# Substitutions in a nanobody against a Sphingobacterium acetyltransferase

The target, a GNAT family acetyltransferase from Sphingobacterium, or possibly one domain of it: MVLIRAYELRDRDVVLNIMQENIPAYFAQDEKEDLKYYLDFEMQQFFVLEVDNRVVACSGITVELEEHRAVICWDMVLPAEQGKGYGKKLLEHRIAILKELKTIDRIIVRTSQRTYLFYQKNGFVLNQIVKDYWAKDFDLYSMELLS

The starting binder, a 126-residue nanobody: QVQLVETGGGLVQPGGSLRLSCTASGFDFKYFGMNWVRQAPGKGLEWLSGISGRGGITYYADSVKGRFTISRDNAKNTLYLQMNSLQPDDTAVYFCAKEKKRRGDPDYSLSLLDYWGQGTQVTVSS

Structure prediction before any mutation:
Amino acid sequence: MVLIRAYELRDRDVVLNIMQENIPAYFAQDEKEDLKYYLDFEMQQFFVLEVDNRVVACSGITVELEEHRAVICWDMVLPAEQGKGYGKKLLEHRIAILKELKTIDRIIVRTSQRTYLFYQKNGFVLNQIVKDYWAKDFDLYSMELLS
Amino acid sequence: QVQLVETGGGLVQPGGSLRLSCTASGFDFKYFGMNWVRQAPGKGLEWLSGISGRGGITYYADSVKGRFTISRDNAKNTLYLQMNSLQPDDTAVYFCAKEKKRRGDPDYSLSLLDYWGQGTQVTVSS
Repeated sequence: MVLIRAYELRDRDVVLNIMQENIPAYFAQDEKEDLKYYLDFEMQQFFVLEVDNRVVACSGITVELEEHRAVICWDMVLPAEQGKGYGKKLLEHRIAILKELKTIDRIIVRTSQRTYLFYQKNGFVLNQIVKDYWAKDFDLYSMELLS
Repeated sequence: QVQLVETGGGLVQPGGSLRLSCTASGFDFKYFGMNWVRQAPGKGLEWLSGISGRGGITYYADSVKGRFTISRDNAKNTLYLQMNSLQPDDTAVYFCAKEKKRRGDPDYSLSLLDYWGQGTQVTVSS
């Protein structure tokens, strides 16, 4: 049974493990400290996806009111559970939430060359590439959802 | 209470060098990018340089590239600007500033900076 629910503090260790399992394929090791800081101090809305009561994926939303936009962030799926549509389910869940907000003009994602095709297949358009932005060999791919 | 304190300004002759320091407190320094900005007499603010929180990525305005070097020591919560080959038109008040967001937009506009120091005067004259 697949369930999307809000992140709770008890999920912290499993979320950090999901990231660790995606290093170095999709994240640099240094970025784990960025996720820790996010979870402890910057989180707004963060979600986990459960399969049979086991958390296998996570993702978040950050609303930037001054820029009139929302940022899709921290999309991660355990490697063994990738390719099963869980990333898309989490993305669709968050887009549905964001489309109800009247103060948001834009939905963006800041991702890398290693994952941008997922967002492109789901209606995002690549706007900017910045080499080594996240870490050496991890470029910024800044993308925006077409309305 | 975020605080940024610049030091190291002063009077220097053309062609000379100065090293500015900015001591930071009230936030977790290593997680935020930092920037140098200046304001010459009667002029607007000019962004000069930026550095990522971990220090691995640096950026420079064309006007100072090759002459100025930004760096940071995260153990000392201190940001630096080494300024070489100074010219009279480098005369300005120099500010350090904290980036508003961790890992935000790569555009280094002044609107992305939320806390500023009081500034330190650099005067280049013979």

The site was rich in acidic side chains. Target helices supplied Asp30, Glu31, Glu33, Asp34 and Glu42 around Tyr37, while Glu64, Glu66 and Glu67 formed another acidic group. The target also presented Tyr133 and Trp134 on a loop, and Arg69, Arg110, Val130 and Leu140 on strands. Numbering is sequential along each chain and follows no antibody scheme.

All structures here were modeled, so every effect on binding is a prediction and not a measurement. Each step modified the working design, the best variant up to that point.

1. R54Y+R102N came out behind the starting design in the prediction. The binder's Arg54, in CDR2, had formed a salt bridge with target Asp34, and its Arg102, in CDR3, had paired with Asp34 and Glu42. The variant could not be placed reliably on the target. Removing positive charges from an acidic site was a plausible cause, though neither substitution could be blamed individually.

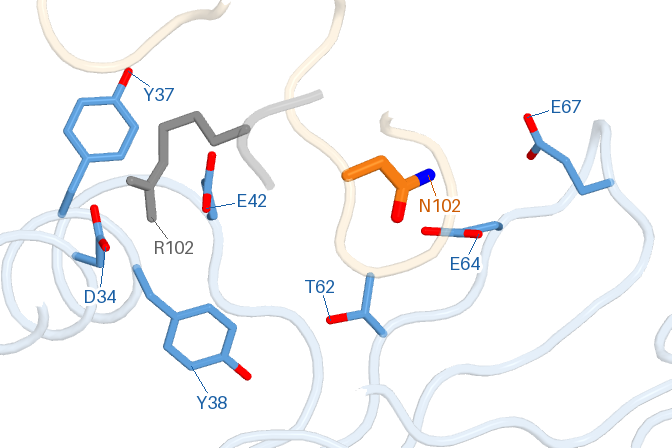
R102N is overlaid on the earlier design's pose, with the old side chain in gray, the new one in orange and target residues including Asp34, Tyr37 and Glu42 in blue. These views use one predicted model apiece and draw its polar contacts as dashes; only those that persist from model to model count as bonds in the text.

2. With F32Y+P106N, predicted affinity was lower. The binder's Phe32, in CDR1, had rested against target Tyr37, while Pro106 in CDR3 had nestled among target Val130, Tyr133 and Leu140. No dependable binding geometry emerged, but a polar asparagine seemed a poor match for that hydrophobic patch.

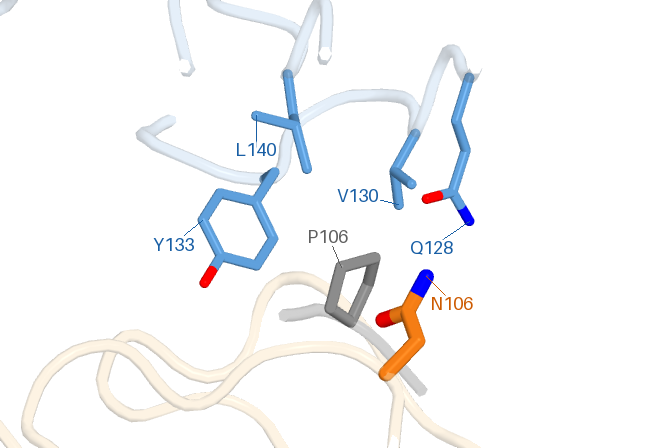
P106N is shown with target Gln128, Val130, Tyr133 and Leu140.

3. Y31K+G104L was a predicted loss. In CDR1, Tyr31 had lain against target Glu33 and Tyr37, and in CDR3, the backbone of Gly104 had hydrogen-bonded to target Tyr133. The new arrangement was uncertain. Losing the ring may have mattered, or leucine may have crowded a spot suited to tiny, flexible glycine.

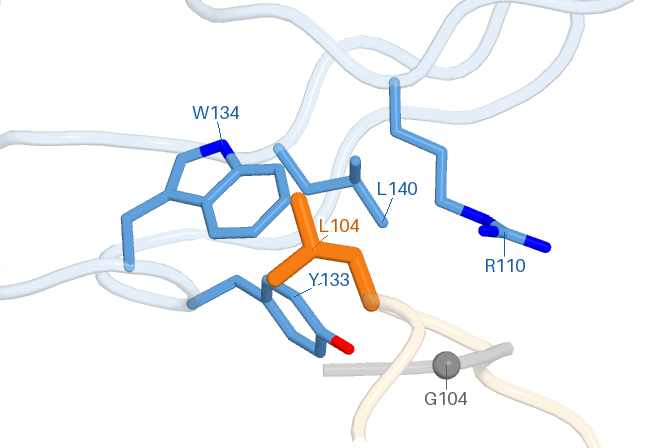
G104L is overlaid on the earlier pose beside target Arg110, Tyr133, Trp134 and Leu140.

4. Predicted affinity decreased with K100P+R103F. Of these CDR3 residues, Lys100 had made no lasting contact, whereas Arg103 had formed salt bridges with target Glu31 and Asp34 and leaned on Trp134. The variant had no well-defined placement. Phenylalanine could not supply those charge pairs, and proline may also have distorted the loop.

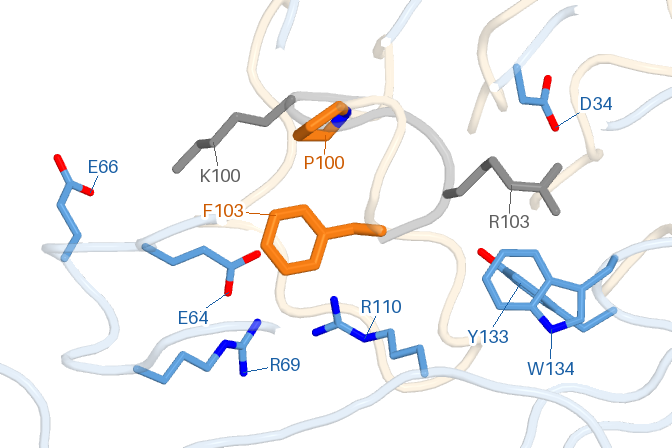
K100P+R103F is shown with target residues including Asp34, Glu66, Tyr133 and Trp134.

5. R103G alone was predicted to be harmful. It removed the entire CDR3 side chain that had reached target Glu31, Asp34 and Trp134, and the modeled complex became unreliable. This isolated the importance of binder Arg103, although extra loop flexibility might have added to the cost of the missing contacts.

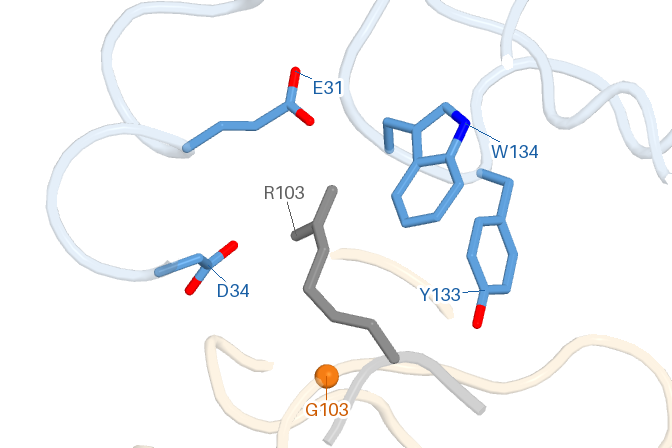
R103G appears beside target Glu31, Asp34, Tyr133 and Trp134.

6. R54N gave a lower predicted affinity. Besides pairing with target Asp34, the CDR2 arginine had touched target Asp30 and hydrogen-bonded to the backbone of Trp134. Asparagine's contacts could not be established, but it probably lacked the charge and reach for this position.

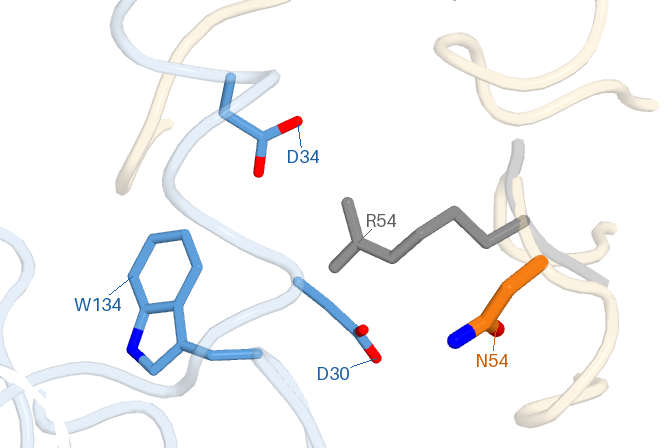
R54N appears beside target Asp30, Asp34 and Trp134.

7. R54N+R103Y came out behind in the prediction. Both binder arginines had converged on target Asp34, and without them no convincing pose was found. Since R54N was already a predicted loss, this step showed only that tyrosine at binder position 103 did not rescue it.

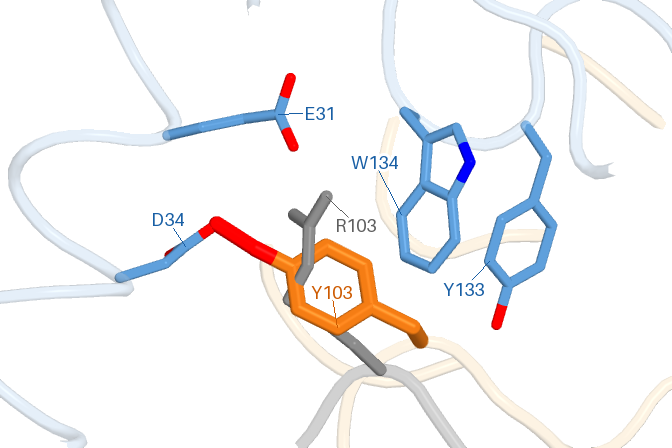
R103Y is drawn with target Glu31, Asp34, Tyr133 and Trp134.

8. For R54W+R102Y, the result was a predicted loss. Neutral aromatic rings replaced the binder arginines that had engaged target Asp34 and, from position 102, Glu42. Their bulk apparently did not compensate, though the model left their positions unresolved.

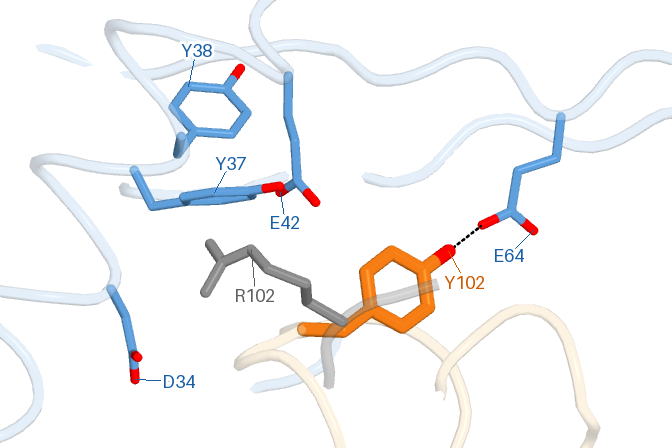
R102Y is drawn with target Asp34, Tyr37, Tyr38, Glu42 and Glu64.

9. R54K left predicted affinity about the same. The binder's lysine kept the contact with target Asp30 and the salt bridge to Asp34, but lost the hydrogen bond to the Trp134 backbone. Set beside R54N, this suggested that a long, positive side chain mattered more than that bond. The starting sequence remained the working design.

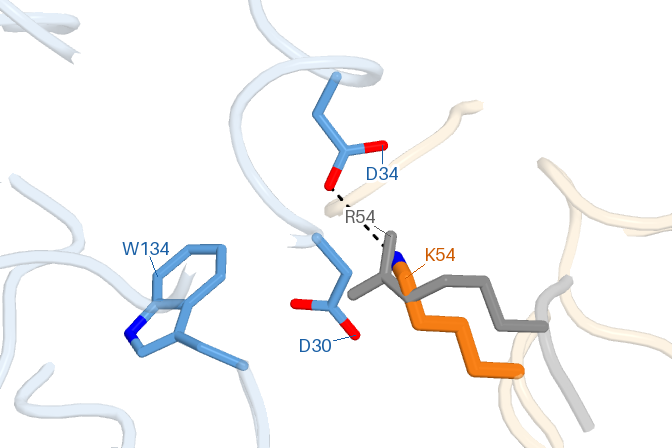
R54K is shown with target Asp30, Asp34 and Trp134.

10. Y31F increased predicted affinity and entered the working design. The CDR1 ring still lay against target Glu33 and Tyr37, while the hydrogen bond to Glu33 disappeared. The hydroxyl therefore seemed dispensable, but the contacts did not explain why its removal helped.

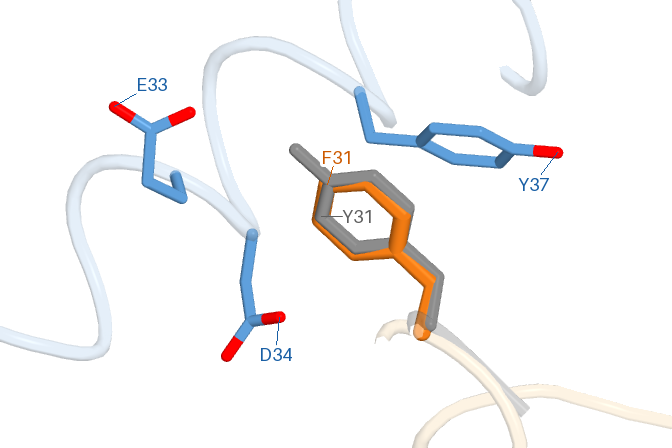
Y31F is shown with target Glu33, Asp34 and Tyr37.

11. R102S+R103N was predicted to be harmful and was dropped. In CDR3, Ser102 hydrogen-bonded to target Glu42 and Asn103 to target Asp34. Gone were the arginines' salt bridges and their packing against target Tyr37, Trp74 and Trp134. Short polar side chains apparently replaced too little, even with binder Lys101 now lying against target Glu64.

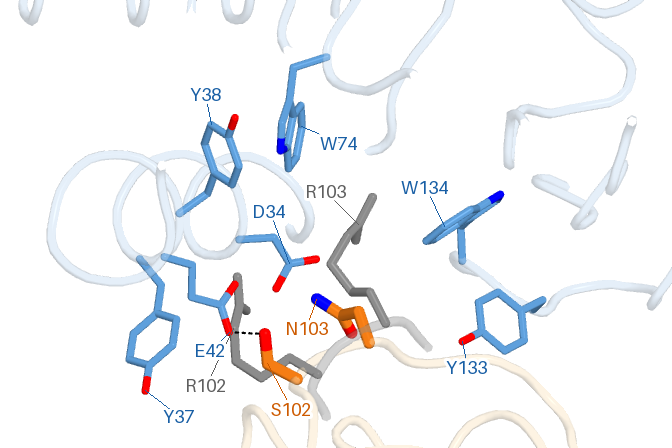
R102S+R103N appears among target residues including Asp34, Tyr37, Glu42, Trp74 and Trp134.

12. S52T+K101Y came out ahead in the prediction, and both substitutions were carried forward. In CDR2, Thr52 met target Tyr133, where serine had made no consistent contact. In CDR3, Tyr101 lay against target Glu64 and Glu67 in place of lysine's salt bridges. Meanwhile, binder Lys100 gained a salt bridge to target Glu67, and binder Leu112 touched the same glutamate. The pair may have added contact surface while a neighboring lysine took over the charge pairing.

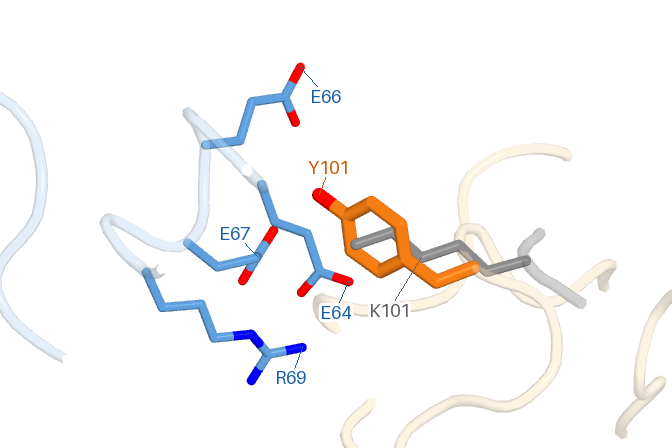
K101Y appears beside target Glu64, Glu66, Glu67 and Arg69.

13. With F32R, predicted affinity decreased sharply. The CDR1 phenylalanine had only grazed target Tyr37 and Glu42, yet the variant lacked a credible pose. Such light contacts did not account for so large an effect. Perhaps the ring supported the binder's own loops in a way arginine could not.

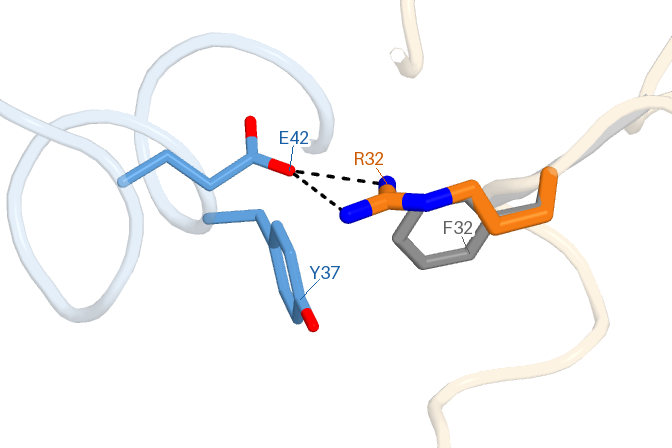
F32R is drawn with target Tyr37 and Glu42.

14. K100N produced a large predicted loss. Although unengaged in the starting design, Lys100 in CDR3 had by now formed salt bridges with target Glu66 and Glu67. Shorter, neutral asparagine could not reproduce them, which may explain why the model no longer settled on a binding mode. Lysine stayed.

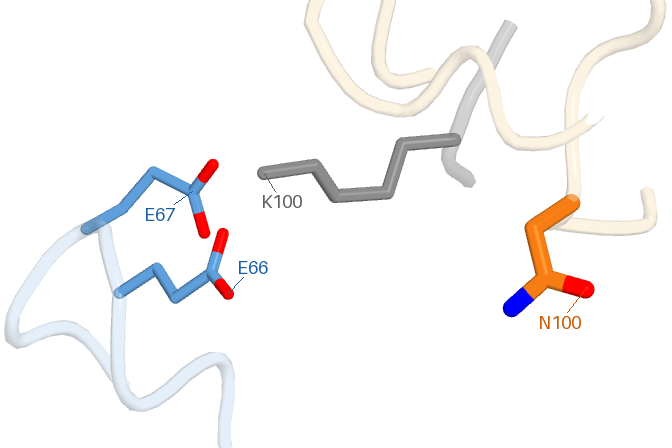
K100N is drawn with target Glu66 and Glu67.

15. D28Y+R102H brought a large predicted gain and became the working design. In CDR1, Asp28 had touched target Tyr37, and tyrosine extended that contact to Phe41. In CDR3, His102 gave up arginine's salt bridges but hydrogen-bonded to target Asp34 and Glu42 and stayed against Tyr37. Elsewhere, binder Phe31 met target Asp34, binder Phe32 settled against target Tyr37, and binder Arg54 regained its bond to the target Trp134 backbone, while binder Tyr59 left target Val130. A closer aromatic fit seemed a likely explanation, though the credit could not be divided between the substitutions.

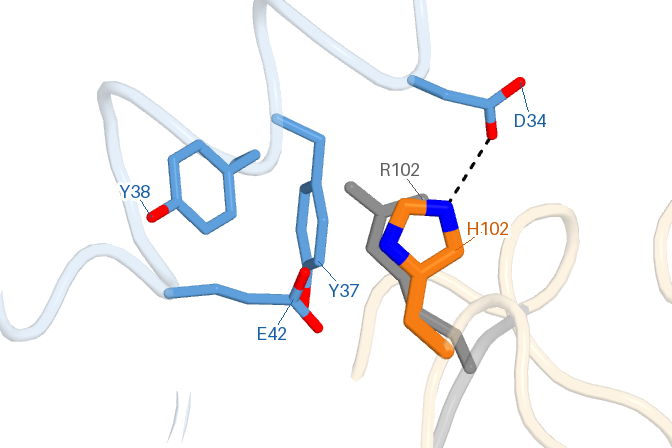
R102H is shown with target Asp34, Tyr37, Tyr38 and Glu42.

16. Y28V+F31V came out far behind in the prediction. Both CDR1 valines still touched target Tyr37, but position 28 lost target Phe41, and position 31 lost target Glu33 and Asp34. Binder Arg54 also lost a hydrogen bond to the target Asp30 backbone. Valine, though hydrophobic, was probably too small to cover the surface that the rings had spanned.

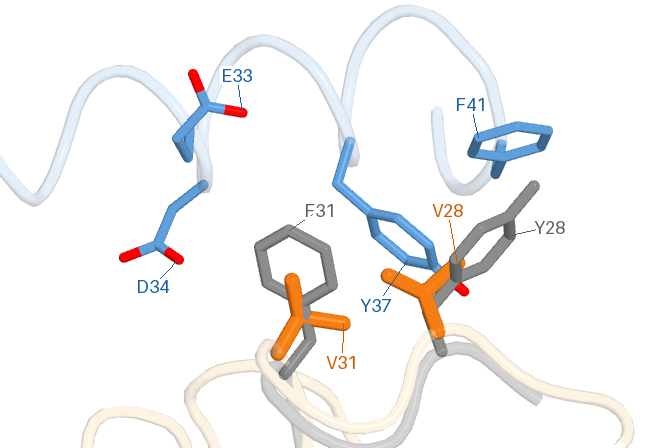
Y28V+F31V is shown with target Glu33, Asp34, Tyr37 and Phe41.

The best design overall came from step 15 and carried D28Y+Y31F+S52T+K101Y+R102H. Its predicted affinity was far higher than the starting design's, and its interface was modeled with confidence.

Its sequence: QVQLVETGGGLVQPGGSLRLSCTASGFYFKFFGMNWVRQAPGKGLEWLSGITGRGGITYYADSVKGRFTISRDNAKNTLYLQMNSLQPDDTAVYFCAKEKYHRGDPDYSLSLLDYWGQGTQVTVSS

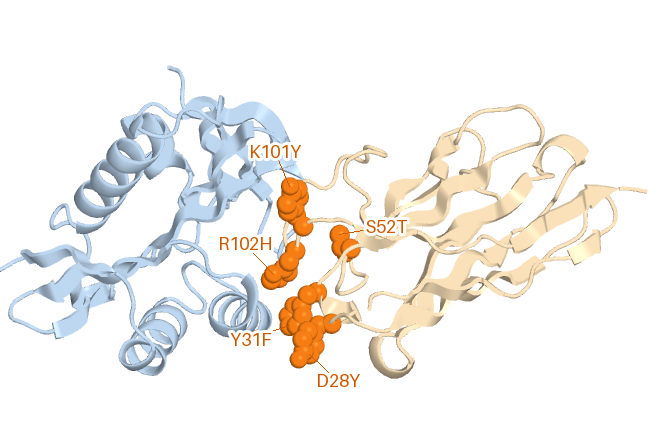
The whole final complex is shown with the target in pale blue, the binder in pale orange and side chains that differ from the start as orange spheres.

Against this target, the predictions favored long, positive side chains at particular binder positions: arginine or lysine at 54 for target Asp34, arginine at 103 for target Glu31 and Asp34, and lysine at 100 for target Glu66 and Glu67. Charge was not needed everywhere, since binder Tyr101 and His102 each replaced a basic residue as part of a favorable pair.

They also favored aromatic rings at binder positions 28, 31 and 32, gathered around target Tyr37 and reaching Phe41, with phenylalanine preferred to tyrosine at 31. Around target Tyr133, the best design used compact binder residues, Thr52, Gly104 and Pro106, although none was tested alone. The modeled results argued against putting short, neutral residues at binder positions 54, 100 or 103, shrinking the rings at 28 and 31 together, or placing arginine at 32, however acidic the site.